# Fitting a minibinder to an aromatic ring-opening dioxygenase

This site on an aromatic ring-opening dioxygenase posed a mixed chemical problem. Its loops carried carboxylates and exposed backbone, while a neighbouring helix presented aromatic rings. A 77-residue minibinder had to cover both kinds of surface and compensate for the water it displaced from polar groups.

Target sequence: MEARDHKEFSLSIAFNHTIVAADDKQHSAYFLTTLFGLPDPVPAGHFLAVELGNGVTLDFAEPPPDVEYPPQHYAFLVSEEEFDEIYARILEQKIEHWADPRQSAHGINRNDGGRGTYFLDPAGHFMEIITRPYGWRP

Starting binder: AREELLALLRSRGMSEEALAALEKALAEISEDDARRLLRSVRRQAPNSKTAAVRVIVSYGESRGFPEEVIERFRQDL

Co-folded model of the target and the binder:
């Protein structure tokens, strides 16, 4: 078993968290945790926090009702096994999904040597799961 | 926003009975909440009645719509 204390210098700047706007933060946060098989969202002041496997949090917040917010795109790198599990839930729950962000082709793409698909969350954000980073080649 | 929401849900295939029940519940919420609800439903996939229904049910459960309204919409899931 390889130790994690291997000394290697890398970039220290890391994405730590972001706010996800949602008209119904309970619905949006639980939609994601249920679909991904993550722990339940954690209240944090006015946020509902969803922690991803790499320690980054999505802080779901309801903007004031008169504040417009545009649909955003959030992409998640998942393992092949996690993709299978999430996709099974997508099919079971009959969640509309597409191979492309323009919603022109139903299903899964095989871009970059992996699998990917797009779906909408309850706030209308474009969510994406992929098994390989963009530009990856086997 | 209320009338637009009902029209949108009708175009997604909701029954007139469900829409009538929802209309009564919508009269009890603020205009701001009606606008939020319309925005959320409008953003769902246009061919997905199920996605629209889930938005309404979730709102109704969290904000106290009469249970019969919630149940009428749940029957379409």
């Amino acid at each position: 078993m390889e130790a994690r204390d291997h000394k290697e210098f890398s970039l220290s700047i890391a994405f730590n968290h972001t706010i996800v706007a949602a008209d119904d933060k309970q619905h949006s946060a639980y939609f994601l945790t249920t679909l991904f098989g993550l722990p339940d969202p954690v209240p944090a002041g006015h946020f509902l926090a969803v922690e991803l496997g790499n320690g980054v949090t999505l802080d779901f917040a309801e903007p004031p009702p008169d504040v417009e917010y545009p649909p955003q795109h959030y992409a998640f790198l998942v393992s092949e096994e996690e993709f299978d599990e999430i996709y099974a839930r997508i099919l079971e729950q009959k969640i509309e999904h597409w191979a492309d962000p323009r919603q022109s082709a139903h299903g899964i793409n095989r871009n970059d040597g992996g699998r990917g698909t797009y779906f909408l969350d309850p706030a209308g954000h474009f969510m994406e799961i992929i098994t390989r980073p963009y530009g990856w080649r086997p | 926003a209320r009338e637009e929401l009902l029209a949108l849900l009708r175009s997604r295939g909701m029954s007139e009975e469900a829409l009538a029940a929802l209309e009564k519940a919508l009269a009890e919420i603020s205009e701001d909440d009606a606008r939020r609800l319309l925005r959320s439903v409008r953003r769902q996939a246009p061919n997905s009645k199920t996605a629209a229904v889930r938005v309404i049910v979730s709102y109704g459960e969290s904000r106290g719509f009469p249970e019969e309204v919630i149940e009428r919409f749940r029957q379409d899931l």

All structures were predicted, and the binding outcomes were computed from them rather than measured. Each mutant was compared with the parent sequence, meaning the best design at that point.

## Helix 3 and the acidic loops

Engagement of the target by the R43S mutant waned sharply in the prediction. Binder Arg43 had hydrogen-bonded to the backbone of target Tyr69 and Ala123 and rested against Tyr69, Pro71 and Gly124. With serine, the binder could not be placed reliably, perhaps because this short, neutral side chain lacked both reach and charge.

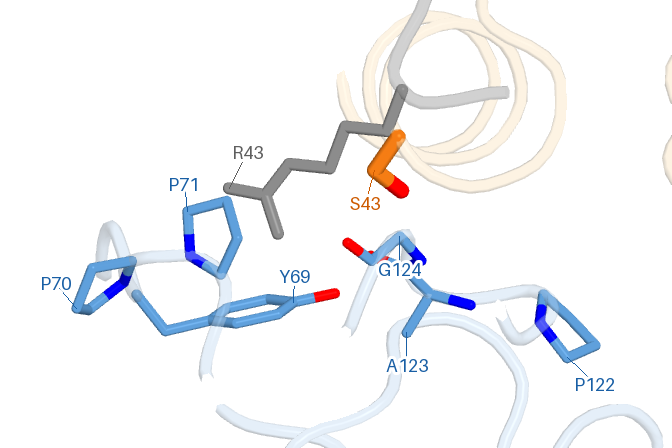
R43S laid onto the parent's pose near target Tyr69, Pro71, Ala123 and Gly124, with the old side chain gray, the new one orange and target residues blue. In every panel, a dashed line is a polar contact in that particular model; the text goes by what most predictions agree on, which may be fewer bonds.

## The central loop and helix 4

A45P+S62Y probably left the binder holding the target far more tightly, as modelled, and both edits entered the parent sequence. In the binder's central loop, Ala45 had touched target Trp98, whereas Pro45 lay against Leu120. On helix 4, Ser62 had only grazed target Asp24, whereas Tyr62 met the rings of target Tyr30 and Phe31 and hydrogen-bonded to Thr34 and the Tyr30 backbone.

The pose also shifted, and binder Arg36 exchanged its salt bridge with target Asp23 for one with Glu62. Aromatic packing and a stiffer loop were both plausible benefits, but neither edit was tested alone.

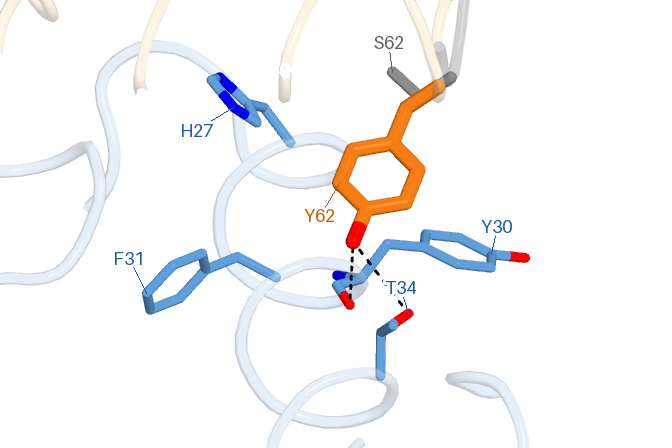
S62Y near target His27, Tyr30, Phe31 and Thr34, with the old binder laid onto the new pose.

With Q44T, predicted affinity fell steeply. The binder's loop residue Gln44 had hydrogen-bonded to the backbone of target Asp121 and Pro122. Threonine, presumably too short, made no lasting contact, and binder Pro45 and Ser48 lost their respective holds on target Leu120 and Glu96.

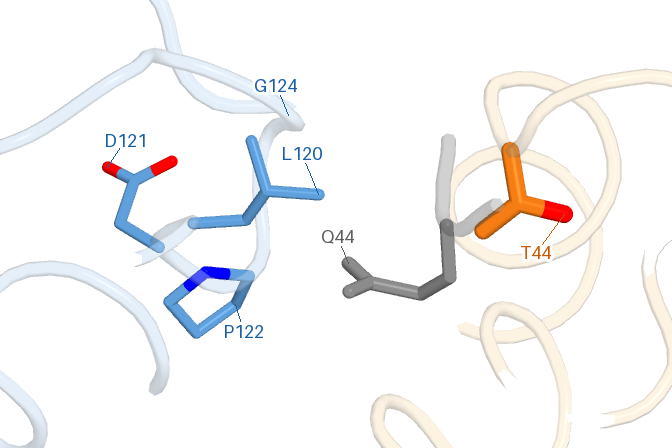
Q44T beside target Leu120, Asp121 and Pro122.

Modelled engagement by the Q44A+Y62R mutant waned. Binder Ala44 lost the glutamine's hydrogen bonds, while Arg62 traded target Tyr30, Phe31 and Thr34 for a salt bridge with Asp24 and contact with Gln26. The pose shifted, and the new charge pairing apparently did not cover the combined losses.

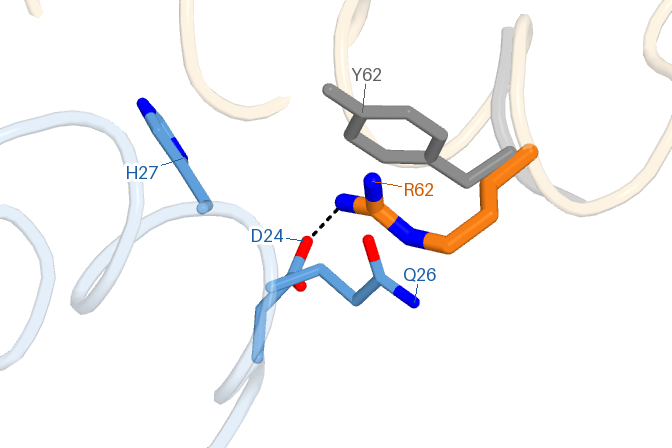
Y62R near target Asp24, Gln26 and His27, with the old binder laid onto the new pose.

Y59R was predicted to leave the binder attached much less tightly. On helix 4, Tyr59 had leaned on target His27 and hydrogen-bonded to it through its own backbone. Arginine merely brushed target Asp24, suggesting that positive charge was a poor substitute for a ring here.

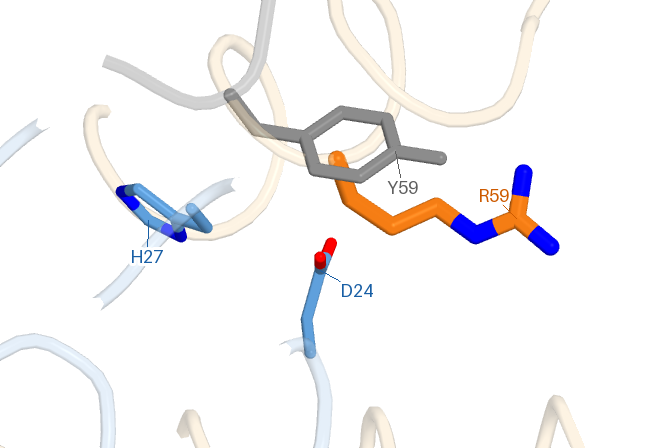
Y59R beside target Asp24 and His27.

With R54L+R63A, computed affinity dropped greatly. On helix 4, Arg54 had bonded to the backbone of target Gln93 and lain along Gln93, Lys94 and Ile95, while binder Arg63 had paired with target Asp24. Neither nonpolar replacement could supply those polar bonds, and no dependable complex emerged. The blame could not be divided between the edits.

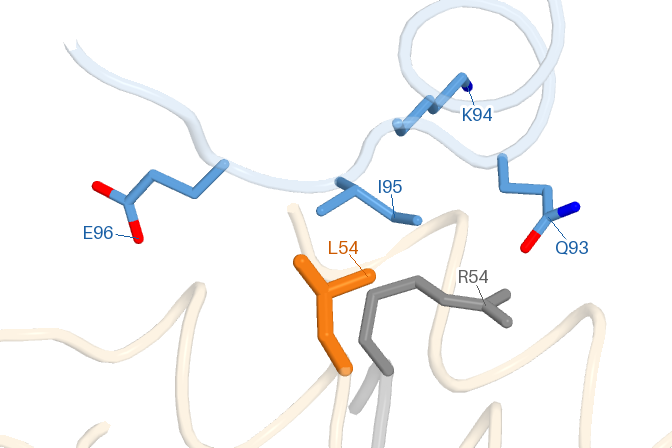
R54L beside target Gln93, Lys94, Ile95 and Glu96.

## Around the target's loops and His27

Predicted engagement by the R43Y mutant weakened greatly. Binder Arg43 had formed salt bridges with target Asp23 and Glu68. Tyrosine still hydrogen-bonded to target Asp23 and Tyr69 and touched Ala123 and Gly124, but binder Gln44 lost its bond to target Pro122. Together with the serine result, this suggested that position 43 needed positive charge as well as size.

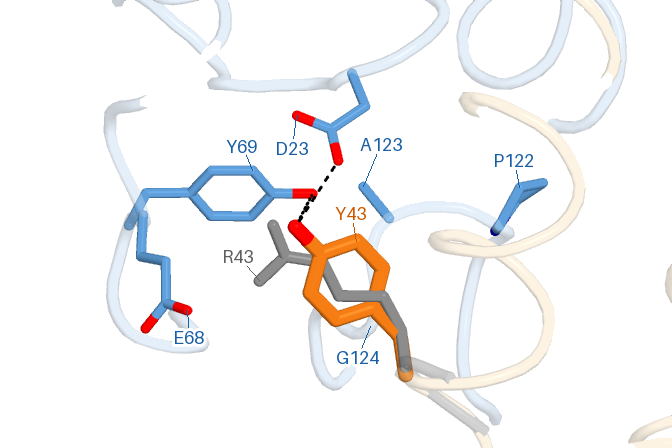
R43Y among target Asp23, Glu68, Tyr69 and Ala123.

Y59L probably loosened binding greatly, according to the prediction. The binder's ring against target His27 was gone, and no reliable placement was found. Since leucine and arginine both fared badly, a flat aromatic face seemed to matter.

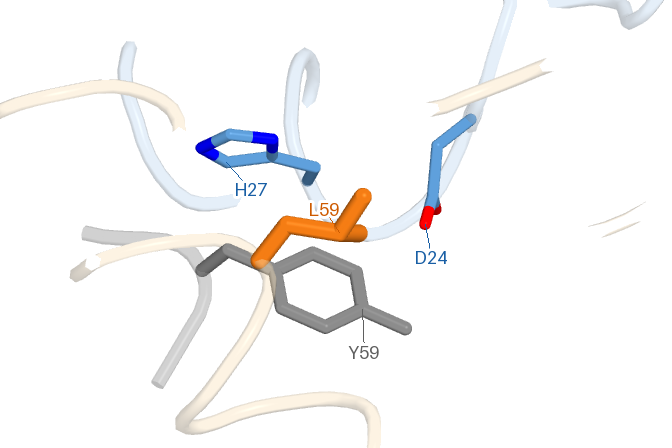
Y59L near target Asp24 and His27.

With Q44A alone, expected affinity fell sharply. A methyl group could not replace the amide's bonds to target Asp121 and Pro122, and the binder's position became uncertain. Why this edit had cost less alongside Y62R remained unclear.

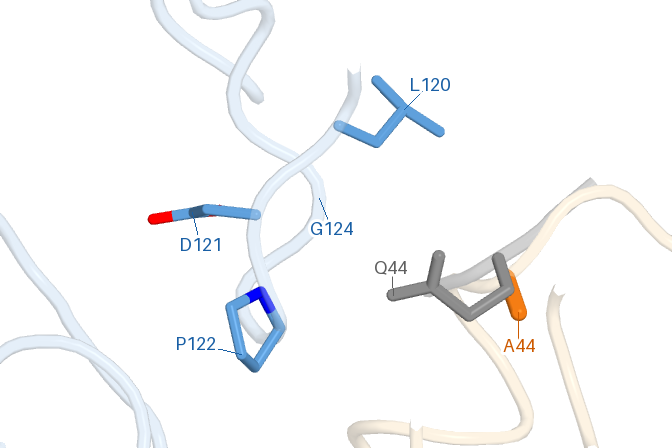
Q44A laid onto the parent's pose beside target Asp121 and Pro122.

Computed engagement by the Q44D+L77Q mutant declined steeply. Binder Gln44 had bonded to the target's backbone and terminal Leu77 had rested on target Lys94, but the mutant gave no trustworthy pose. Aspartate is shorter than glutamine and lacks its hydrogen-bond donor, a plausible cause, although L77Q may have contributed.

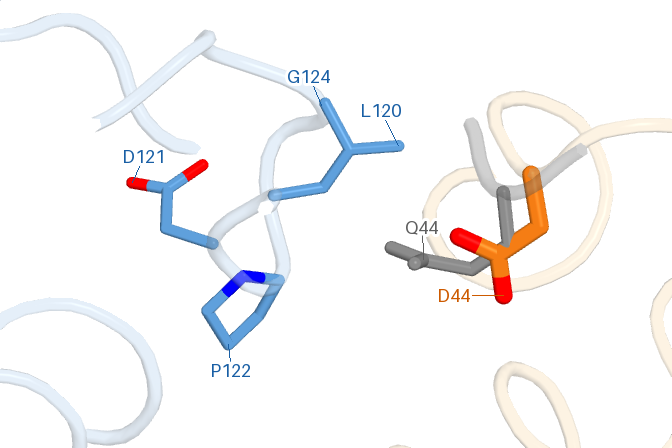
Q44D laid onto the parent's pose near target Leu120, Asp121 and Pro122.

## Helix 4 and its flanking loops

F65W was predicted to leave the binder holding the target more tightly, and it joined the parent sequence. Neither phenylalanine nor tryptophan at this loop position touched the target consistently, so the contacts did not explain the gain. The larger ring may have supported the binder's own fold.

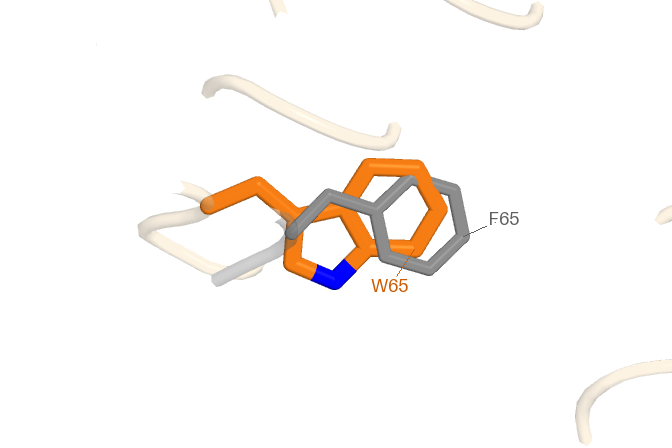
F65W, with no target residue close enough to be drawn.

With T50I+Y62A, modelled affinity fell a long way. On helix 4, position 50 moved its contact from target Glu96 to Lys94, and Ala62 gave up the tyrosine's packing against target Gln26 and Tyr30. Binder Arg43 also lost its salt bridge to target Asp23. Removing the ring was a likely cost, though its share was not isolated.

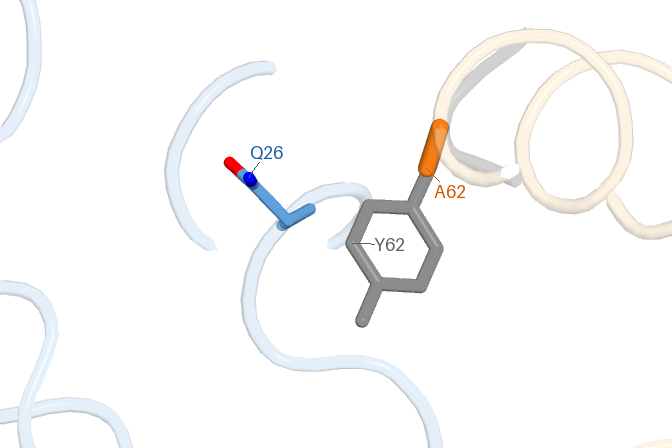
Y62A near target Gln26, with the old binder laid onto the new pose.

Engagement by the Q44A mutant, now made in the Trp65 background, was predicted to wane severely. Without the amide that had reached target Asp121 and Pro122, the binder again found no convincing placement.

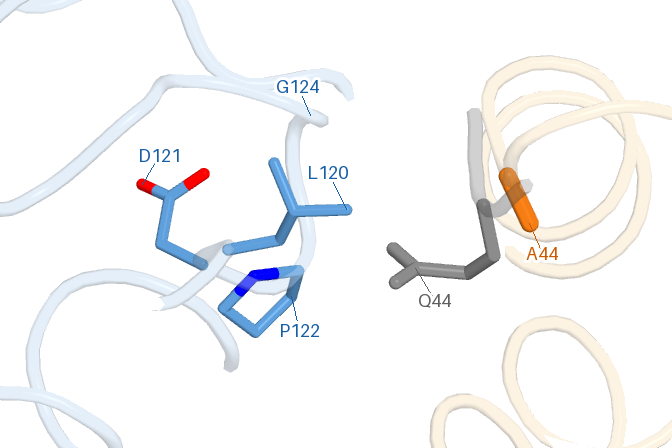
Q44A beside target Leu120, Asp121 and Pro122.

## The surface around target Glu96

S48Y probably left the binder less tightly bound, as computed. In the central loop, Ser48 had hydrogen-bonded to target Glu96. Tyrosine instead lay against Glu96 and Trp98 and bonded to Trp98 and the Gln103 backbone, while binder Thr50 took up a bond to Glu96. These added contacts did not explain the decline, though the bulk may have strained the loop.

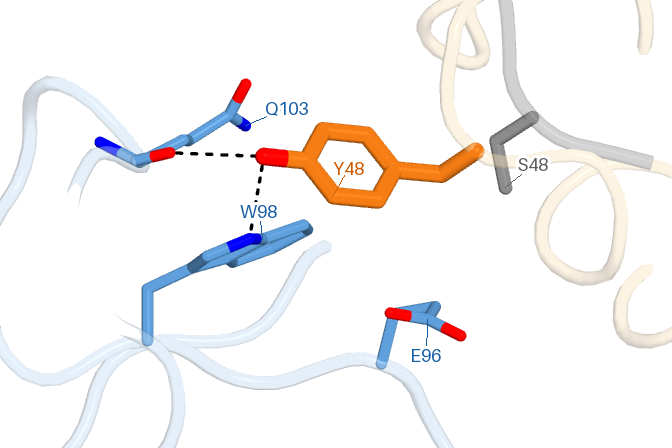
S48Y among target Glu96, Trp98 and Gln103.

With R54Q+V57I, predicted affinity stayed about where it was, and the parent sequence was kept. Binder Gln54 replaced arginine's bond to the target's Gln93 backbone with bonds to the backbone of Lys94 and Glu96, still touching Ile95. Position 57, also on helix 4, made no persistent target contact before or after.

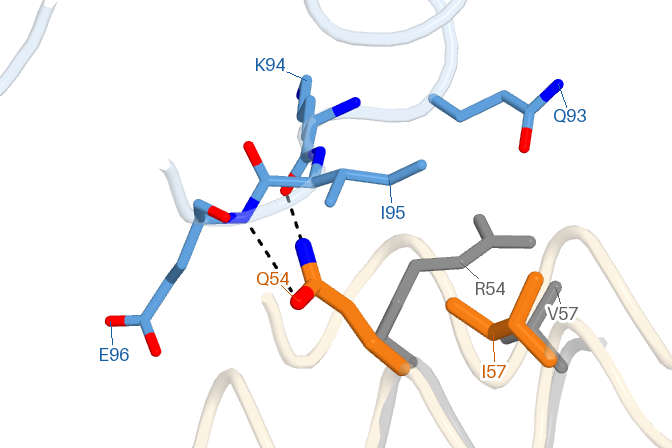
R54Q+V57I near target Gln93, Lys94, Ile95 and Glu96.

Modelled engagement by the R54N mutant intensified, and the edit entered the parent sequence. Like glutamine, Asn54 gave up target Gln93, bonded to the Lys94 and Glu96 backbone and stayed against Ile95. Elsewhere, binder Arg36 gained a bond to the target's Asp23 backbone, while binder Asp33 approached the like-charged target Asp24. The shorter amide may have been cheaper to hold in place, but V57I clouded the comparison with glutamine.

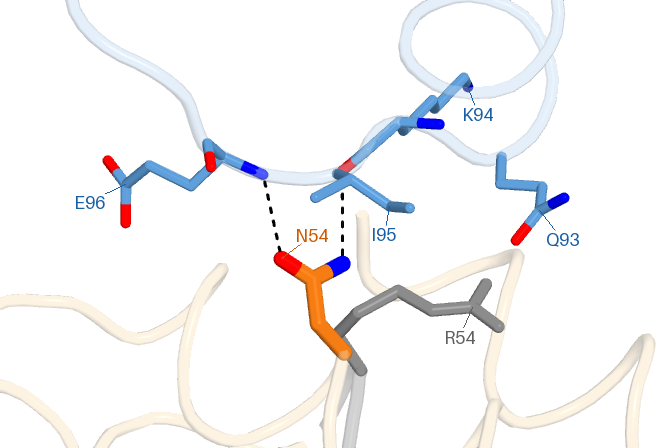
R54N beside target Gln93, Lys94, Ile95 and Glu96.

S40K+A51R was expected to leave the binder far less tightly bound. Ser40 on helix 3 had skimmed target Asp23 and Pro122, and Ala51 on helix 4 had just reached target Glu96. Despite those nearby acids, the long, positive replacements yielded no reliable complex.

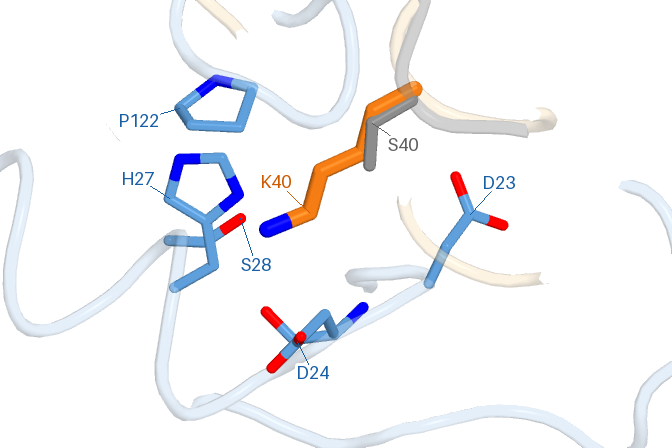
S40K laid onto the parent's pose near target Asp23, Asp24, His27 and Pro122.

With A51R alone, computed affinity stayed roughly level, and the edit was not kept. Binder Arg51 lay against target Glu96 and Leu120 and bonded to the Leu120 backbone, while binder Arg36 lost its bond to the target's Asp23 backbone. This tolerance implicated S40K, alone or in combination, in the preceding loss, possibly through crowding.

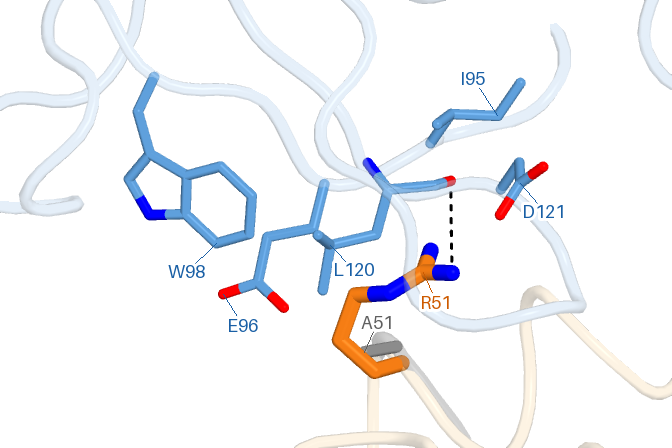
A51R near target Glu96, Trp98 and Leu120.

## The whole interface

The best design carried A45P+S62Y+F65W+R54N and ranked far above the start in predicted binding.

Final binder: AREELLALLRSRGMSEEALAALEKALAEISEDDARRLLRSVRRQPPNSKTAAVNVIVSYGEYRGWPEEVIERFRQDL

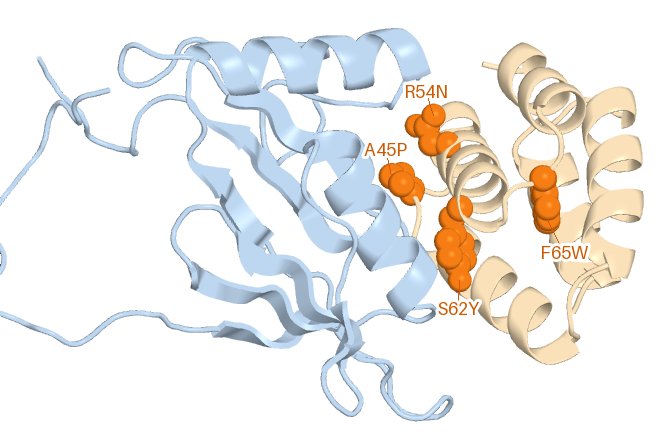
The whole final complex, with the target pale blue, the binder pale orange and side chains that differ from the start as orange spheres.

The predictions favored a binder with arginines on helix 3 facing the target's acids, notably Arg43 bridging target Asp23 and Glu68, accompanied by binder Arg36 and Arg39. Exposed target backbone was best met by amides of suitable length: binder Gln44 for target Asp121 and Pro122, and binder Asn54 for target Lys94 and Glu96. Tyrosines at binder positions 59 and 62 suited the target helix bearing His27 and Tyr30, although Tyr62, like Pro45, was only tested alongside other edits. Binder Trp65 was favored without steady target contact.

The predictions argued against neutral residues at binder position 43, shorter side chains at 44, removal of either tyrosine ring, and bulk at 48 or probably 40. Extra contacts or extra positive charge were not enough by themselves to improve a design.